An arginine projects from a loop at the edge of this binding site, with lysines close by and a patch of leucines and phenylalanines alongside. The site belongs to the middle component of a three-component ABC system from the Bacillus cereus group, and the sequence used may be just one domain of that protein.

Target sequence: MNLWNQRPTEVENLLNHAFLGRIIRNFVQAYCNERKEAVPYELLFVFLPLVLQEYYRNALPKTTKTSMHIWLQANPQLKMGFAGKNKDLIPFIRETIIFLMNRGLLAMELDGKIKLGNKGFKRKKLTNTTEVEDCIKKAKFIGKWFAKTGTTNTIFVIWGIRP

The binder is a 72-residue minibinder with three helices.

Starting sequence: MISDDEIEEARDKIYEEAEEELEKYGKEKGIPPLTVAQYIMAVDFVLEDQDLTLEEKEEITKLLIKEFKKQK

Here is the predicted structure of the unmutated complex.
């Protein structure tokens, strides 16, 4: 029996949206701070495995000054299966973005790009877990790193992802 | 005549009681800190929802705690 079938759907959705929401918002904040532009909508769908999976988190470079292109050439195994992992997350990400917008935590520009909304999370400090703190730290890192790397198309080419 | 300050105080009280209960129960039962944090984040997310009444927020928070206590 799948253990997920033992939870009420509303509770499972809240857990997913609350956690992913903090990760996505931290990515957006860091990207916008670095690039001074709203986030192209598509980029929200291609970073989460880098944060959520320890395999990727532990492989990230120590500084955003590292060229993503050069780093990935040195670590080509990280491209394997990356697009599929992102595809699996699409429905969760889409729902999370909607919930963040409904709470004023994100906003969409007329061109469809995503920026911070008027509201922020009231509870900024979370207690008693280094993994959540690491995920949030890495979301900020990746937001800045993507912003420094270039256009959405450049990032897709680097990772071998079709637009 | 419930003011915005009174609504915020009620939400803060619900959060504080839920956080304390989740952390205490999680520690007593050895529930992973990540799981405890996930439920605390969900409570915070519910309490800041602009489309829910205070009664609905309290009700959903109780559901989250009940579901959390099914953890082993």
């Amino acid at each position: 029996m799948n253990l997920w079938n033992q939870r009420p759907t509303e509770v499972e959705n809240l857990l997913n949206h609350a956690f992913l929401g903090r990760i996505i918002r931290n990515f957006v904040q860091a990207y916008c701070n670095e690039r001074k532009e709203a986030v192209p909508y598509e980029l929200l769908f291609v970073f989460l495995p880098l944060v959520l999976q320890e395999y990727y988190r532990n492989a990230l470079p120590k500084t955003t000054k590292t060229s993503m292109h050069i780093w990935l050439q040195a670590n080509p195994q990280l491209k394997m299966g990356f697009a599929g992992k992102n595809k699996d997350l699409i429905p969760f990400i889409r729902e999370t973005i909607i919930f963040l917008m409904n709470r004023g935590l994100l906003a969409m520009e007329l061109d469809g790009k995503i920026k911070l909304g008027n509201k922020g999370f009231k509870r900024k400090k979370l207690t008693n877990t280094t993994e959540v703190e690491d995920c949030i730290k890495k979301a900020k890192f990746i937001g800045k790193w993507f912003a420094k790397t270039g256009t959405t198309n450049t990032i897709f080419v680097i990772w071998g992802i079709r637009p | 005549m419930i003011s915005d300050d009174e609504i915020e105080e009620a939400r803060d009280k619900i959060y504080e009681e839920a956080e304390e209960e989740l952390e205490k129960y999680g520690k007593e039962k050895g529930i992973p800190p990540l799981t405890v944090a996930q439920y605390i984040m969900a409570v915070d997310f519910v309490l800041e929802d602009q489309d829910l009444t205070l009664e609905e927020k309290e009700e959903i928070t109780k559901l989250l705690i009940k579901e959390f206590k099914k953890q082993k």

Nothing here is measured in the laboratory: all structures and effects on binding are computational predictions. Each round alters the incumbent, the best design so far, and is ranked against it.

## Round 1: position 50

Gln50Asp changes a residue in the loop after the binder's second helix, where the glutamine only grazes the target's Lys119. The variant ranks higher and becomes the incumbent.

Asp50 forms a salt bridge with Lys119, while the binder's Phe45 loses its packing against the target's Arg103. Turning a marginal neutral contact into a charge pair probably accounts for the gain.

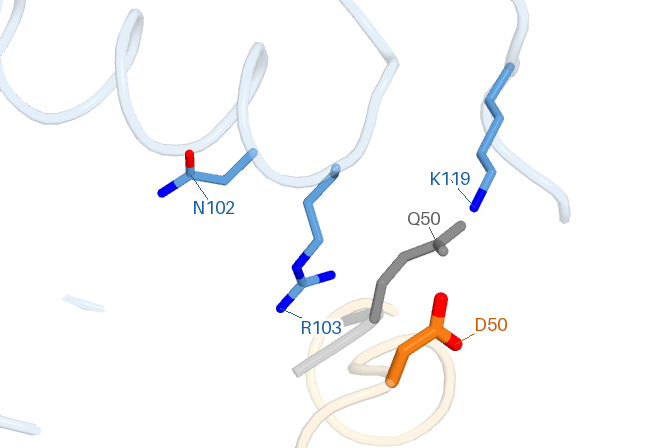
Gln50Asp with the old side chain in gray, the new one in orange, and the target's Asn102, Arg103 and Lys119 in blue. Here and below, any dashes link polar atoms that lie close in one sampled model; the text follows the consensus of the predictions, so the two can differ.

## Round 2: position 56

Gln replaces a third-helix glutamate that has no consistent contact with the target, giving Glu56Gln. The ranking is essentially unchanged, and the incumbent stays.

Gln56 does not engage the target either, so the charge at this position seems to matter little.

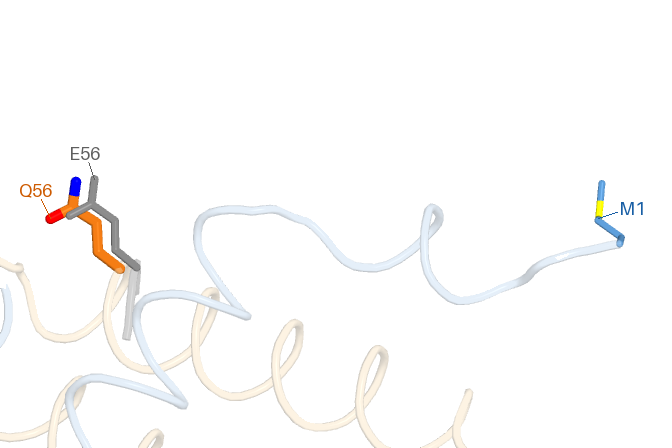
Glu56Gln with the target's Met1.

## Round 3: positions 33 and 38

Pro33Val/Gln38Arg alters the second helix in two places. Pro33 lightly touches the target's Thr129, and Gln38 brushes its Leu15 and Phe19. The pair ranks lower and is dropped.

Val33 rests against Thr129. Arg38 lies on Leu15, makes a salt bridge with the target's Glu12 and hydrogen bonds to its Asn16. These added contacts do not explain the decline. Placing a charge beside a hydrophobic patch could be costly, as could losing a proline near the start of a helix, but the two effects cannot be separated.

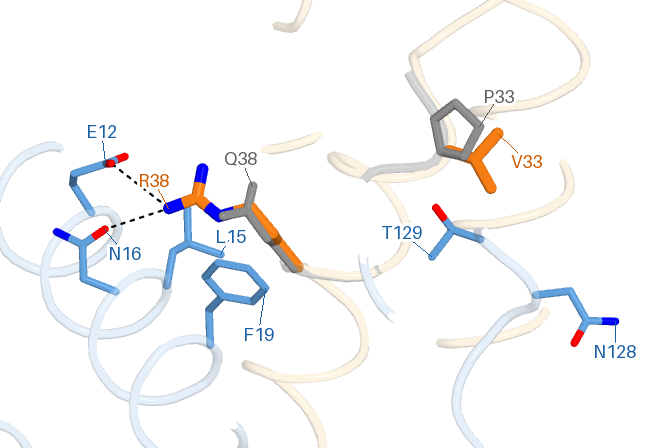
Pro33Val/Gln38Arg with the target's Glu12, Leu15, Asn16, Phe19, Asn128 and Thr129.

## Round 4: position 23

In the first helix, Glu23Ile replaces an acid that just reaches the target's Thr127. The design ranks about level with the incumbent and is not kept.

Ile23 makes the same faint contact. A hydrophobic side chain pays off mainly when it is buried, and this position appears too peripheral for that.

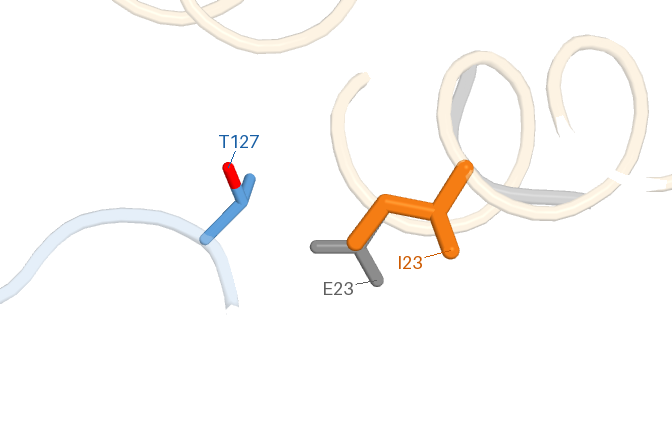
Glu23Ile with the target's Thr127.

## Round 5: position 34

Leu34, early in the second helix, leans against the target's Phe19. With Leu34Tyr the design ranks lower, so the leucine remains.

The variant's placement on the target is too uncertain for its contacts to be described. One possibility is that a rigid ring tipped with a hydroxyl fits poorly in the space the leucine occupies.

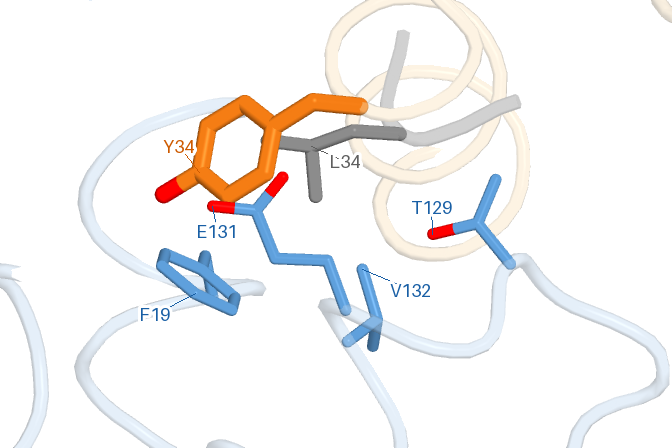
Leu34Tyr with the target's Phe19, Thr129, Glu131 and Val132.

## Round 6: position 38

Gln38Met revisits the glutamine that skims the target's Leu15 and Phe19. This substitution ranks higher and is carried forward.

Met38 settles against both residues, and the neighboring binder residue Tyr39 gains contact with the target's Val11. Methionine has roughly the reach of glutamine without the polar amide, so it can plausibly cover this greasy surface without burying unsatisfied hydrogen-bonding groups. A preference for nonpolar side chains would also fit the earlier arginine result, although that variant carries a second substitution.

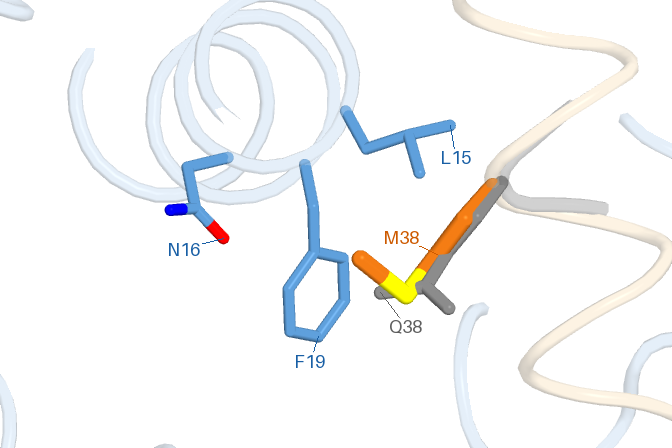
Gln38Met with the target's Leu15, Asn16 and Phe19.

## Round 7: positions 15 and 71

Tyr15Phe/Gln71Glu combines distant positions. Tyr15, in the first helix, lies against the target's Arg123, while Gln71, near the binder's C-terminus, has no lasting partner on the target. Together the substitutions rank higher, and both enter the incumbent.

Phe15 keeps the contact with Arg123, and Glu71 forms a salt bridge with the target's Arg7. Elsewhere, the binder's Phe45 regains Arg103 and its Glu67 meets the target's Pro8, while its Ile60 leaves the target's Trp4. The new charge pair is an appealing explanation, but neither substitution is tested alone, so the credit belongs to the pair.

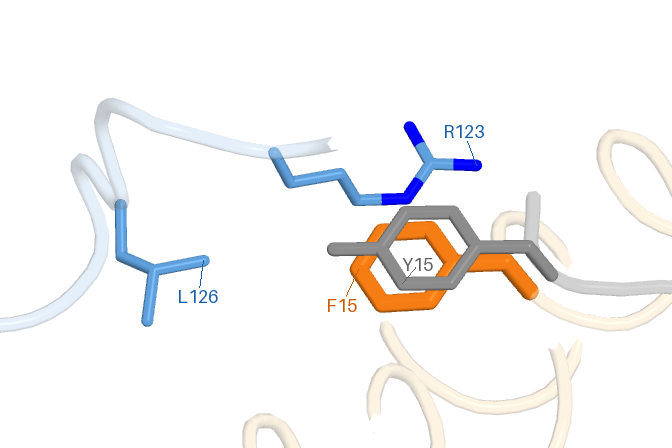
Tyr15Phe with the target's Arg123 and Leu126.

## Round 8: position 48

Glu48Asp shortens an acid at the end of the second helix that both rests on the target's Lys122 and forms a salt bridge with it. The result is close to a tie, and Glu48 is retained.

Asp48 preserves both interactions. The binder's Glu8 and Asp12 lose their bridges to Lys122, while its Phe15 and Asp44 pick up the target's Leu126. These shifts may offset each other, and either acid seems able to serve here.

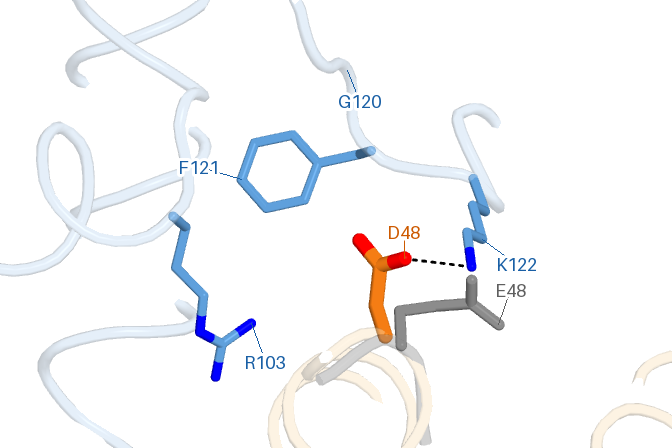
Glu48Asp with the target's Arg103, Gly120, Phe121 and Lys122.

## Round 9: position 43

Val43Ala trims a second-helix residue that makes no regular contact with the target. The variant ranks lower and is discarded.

Ala43 does not reach the target either. However, the backbone of the binder's Phe45 loses its hydrogen bond to Arg103, and the binder's Leu64 separates from the target's Val11. The valine may support the binder's own helix packing and thereby hold other residues in position.

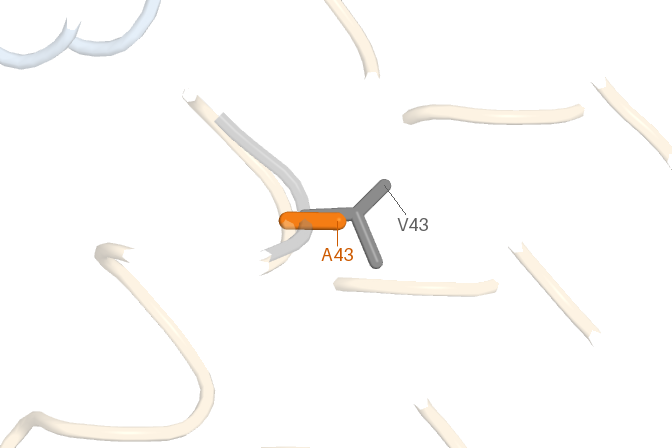
Val43Ala, with no target residue near enough to draw.

## Round 10: position 23

Glu23Asp shortens the first-helix glutamate, which in the current incumbent grazes the target's Asn128. The ranking hardly moves, and the incumbent stands.

Asp23 lightly touches Thr127 and Asn128. With glutamate, isoleucine and aspartate all faring alike, this edge position looks tolerant.

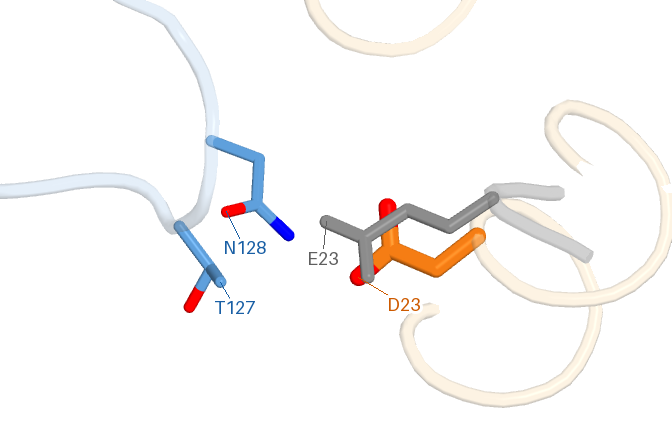
Glu23Asp with the target's Thr127 and Asn128.

## Round 11: position 44

Asp44, in the second helix, forms salt bridges with the target's Arg22 and Arg123 and also nestles against the latter. Asp44Tyr ranks far lower and is rejected.

No reliable binding arrangement emerges for this variant, so any explanation rests on the starting geometry. Tyrosine removes the negative charge between the arginines and adds a bulky ring, and either change could disrupt the interface.

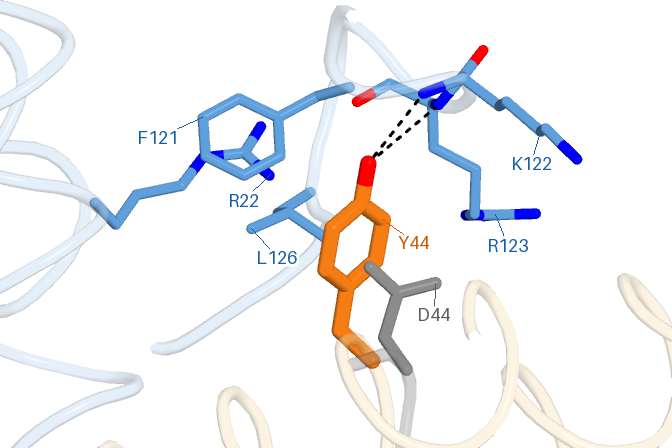
Asp44Tyr with the target's Arg22, Phe121, Lys122, Arg123 and Leu126.

## Round 12: position 50

Asp50Tyr replaces the loop aspartate that pairs with the target's Lys119. This design falls far lower in the ranking, and Asp50 stays.

Tyr50 lies against Arg103 and Lys119 but cannot form a salt bridge. The binder's Asp44 trades its bridge to Arg123 for a hydrogen bond to that residue's backbone. Its Leu34 loses Phe19, and its Phe45 gains the target's Leu100. Since aspartate outranks both glutamine and tyrosine, charge probably matters more here than contact area.

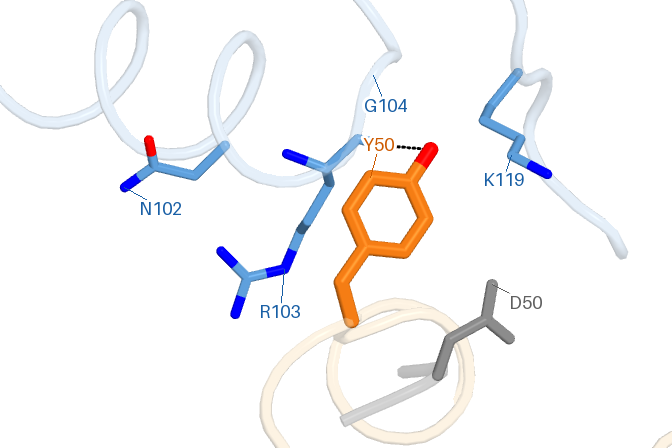
Asp50Tyr with the target's Asn102, Arg103, Gly104 and Lys119.

## Round 13: position 48

Glu48Tyr puts an aromatic ring in place of the glutamate that lies along the target's Lys122 and pairs with its charge. The variant ranks lower and is set aside.

Tyr48 still touches Lys122, but the salt bridge is gone. The binder's Glu8 and Asp12 also lose their bridges to Lys122, and Asp12 loses its bridge to Arg123. Glu48Asp gives up those same neighboring Lys122 bridges without penalty, which points to the charge at position 48 as a likely difference.

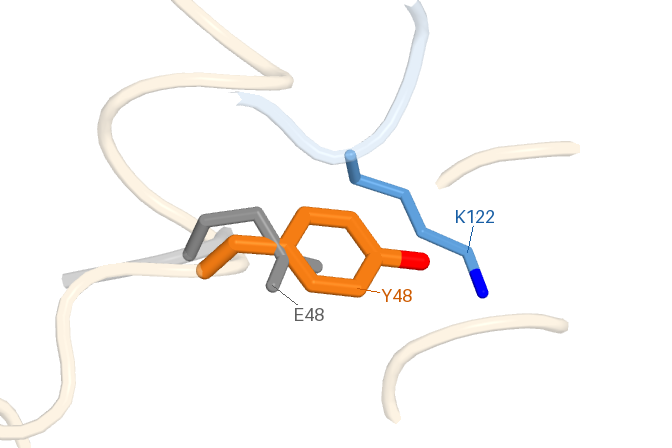
Glu48Tyr with the target's Lys122.

## Round 14: position 39

Tyr39, in the second helix, covers the target's Leu15 and hydrogen bonds to its Arg7. After Tyr39Gln the design ranks far lower, so the tyrosine is kept.

Gln39 only skims Leu15 and lacks the bond to Arg7. Changes spread across the interface: the binder's Met41 loses Arg22, its Asp12 loses the Lys122 bridge, and its Arg11 comes close to the like-charged Arg123. New contacts from Asp44 to Leu126 and from Glu48 to the Lys122 backbone evidently do not compensate. The broad ring probably helps seat the whole helix.

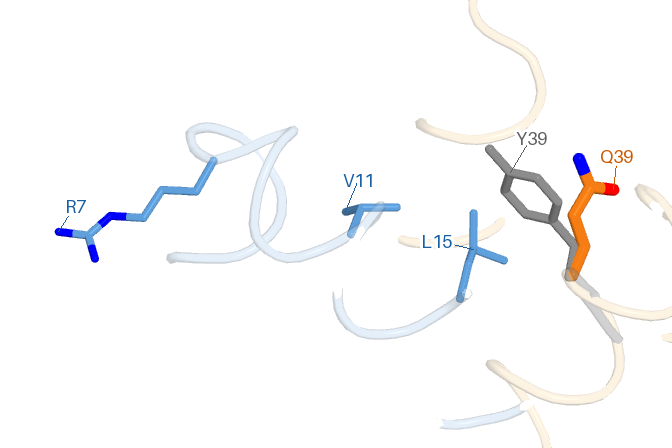
Tyr39Gln with the target's Arg7, Val11 and Leu15.

## Round 15: position 7

Ile7Glu changes a first-helix residue with no persistent contact with the target. It ranks higher and becomes part of the incumbent.

Glu7 makes no persistent contact either, so the contacts offer no explanation. The extra negative charge might complement the basic site at a distance, or glutamate might suit the start of this helix better.

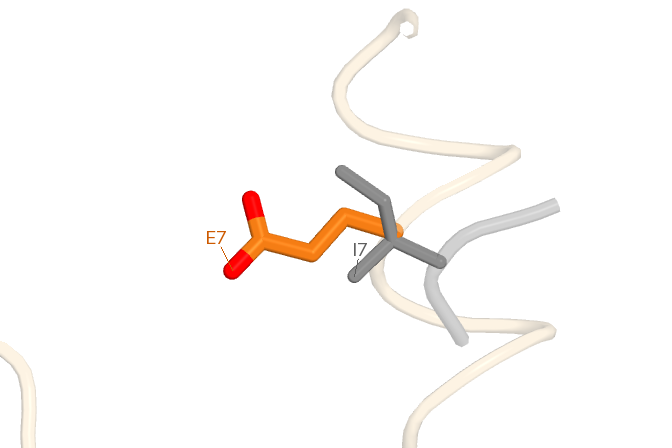
Ile7Glu, with no target residue close enough to show.

## Round 16: position 44

Asp44Ser places a small neutral residue where the aspartate bridges the target's Arg22 and Arg123. The design ranks lower, leaving Asp44 in place.

Ser44 makes only glancing contact with those arginines and Leu126. The binder's Glu8 and Glu48 lose bridges to Lys122 and Arg123 respectively, although its Ala42 gains Leu15 and its Leu63 gains Val11. Small and large neutral replacements both do worse than aspartate, suggesting that the charge itself is needed. Bulk may explain the greater penalty for tyrosine.

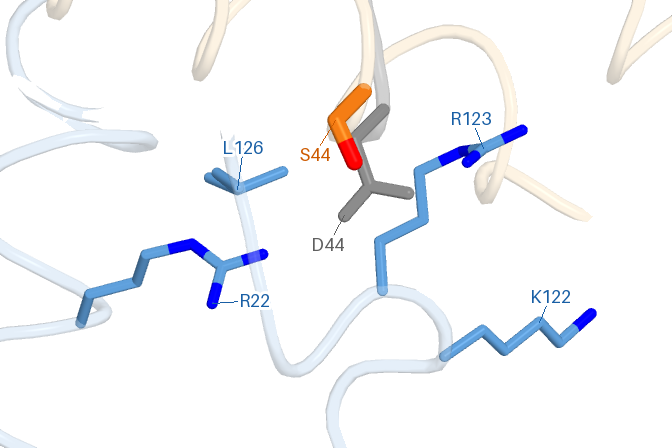
Asp44Ser with the target's Arg22, Lys122, Arg123 and Leu126.

## Round 17: position 42

Ala42Val enlarges a second-helix residue that sits against the target's Leu14. The variant ranks about the same and is not adopted.

Val42 reaches both Leu14 and Leu15, while the binder's Tyr39 gains Val11 and its Met41 gains the target's Ala18. In exchange, Phe45 loses the target's His17 and Leu64 loses Leu14. The added bulk seems to redistribute the packing without improving it.

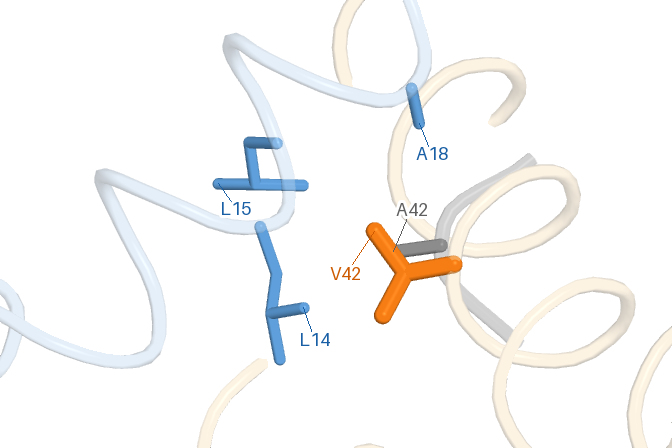
Ala42Val with the target's Leu14, Leu15 and Ala18.

## Round 18: position 45

Phe45Ile alters a second-helix residue surrounded by the target's His17, Ala18, Phe99, Leu105 and Phe121, with its backbone hydrogen bonded to Arg103. The substitution ranks higher and is kept.

Ile45 retains Ala18, Phe99, Phe121 and the backbone bond, giving up His17 and Leu105 while gaining Leu14. The binder's Tyr39 also picks up Val11. The smaller, branched side chain may fit this pocket more comfortably than a flat ring does.

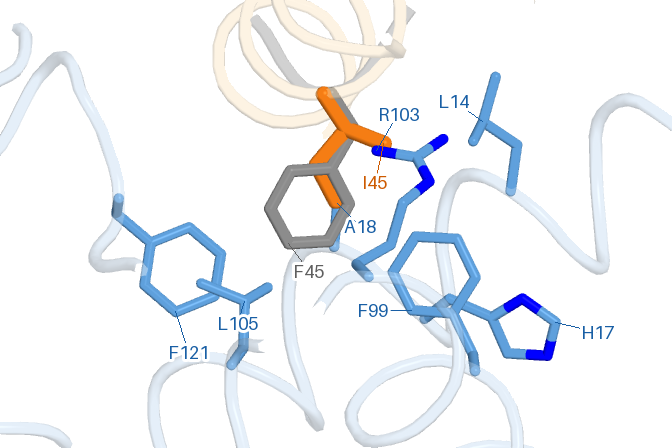
Phe45Ile with the target's Leu14, His17, Ala18, Phe99, Arg103, Leu105 and Phe121.

## What the target asks of a binder

The best design overall carries Ile7Glu/Tyr15Phe/Gln38Met/Phe45Ile/Gln50Asp/Gln71Glu. It ranks far higher than the starting design, and its interface is predicted with confidence.

Final sequence: MISDDEEEEARDKIFEEAEEELEKYGKEKGIPPLTVAMYIMAVDIVLEDDDLTLEEKEEITKLLIKEFKKEK

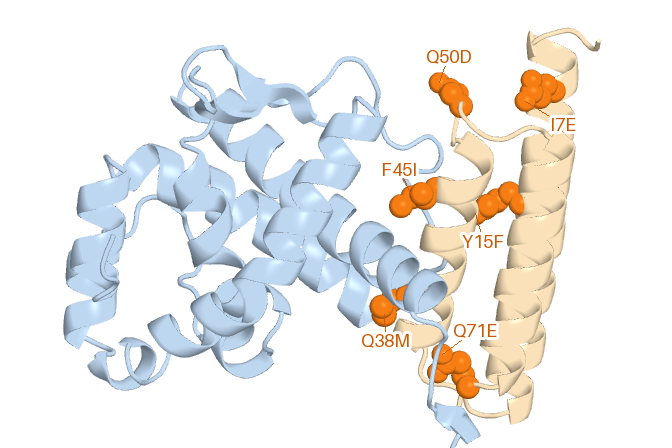
The final complex, with the target in pale blue, the binder in pale orange and the side chains that differ from the start as orange spheres.

The predictions favor a hydrophobic face on the binder's second helix. Leu34 and Met38 cover the target's Phe19, Tyr39 covers Val11 and Leu15, and Ile45 fits among Leu14, Ala18, Phe99 and Phe121. Met41, Val46 and the third helix's Leu64 extend this surface in the model, though they are never varied.

Around that face, the predictions favor acids opposite the target's basic residues: Asp44 for Arg22 and Arg123, either acid at position 48 beside Lys122, and Asp50 for Lys119. The binder's Glu8, Asp12 and Asp49 add further modelled salt bridges. Glu71, facing Arg7, is supported only in combination with Phe15, and Glu7 helps without a direct contact. Positions 23, 42 and 56 tolerate the substitutions tried.

The changes to avoid, by these predictions, are neutral residues at positions 44, 48 and 50, tyrosine in place of Leu34, glutamine in place of Tyr39, and the Pro33Val/Gln38Arg pair. Shrinking Val43 is also disfavored, even though it lies away from the target.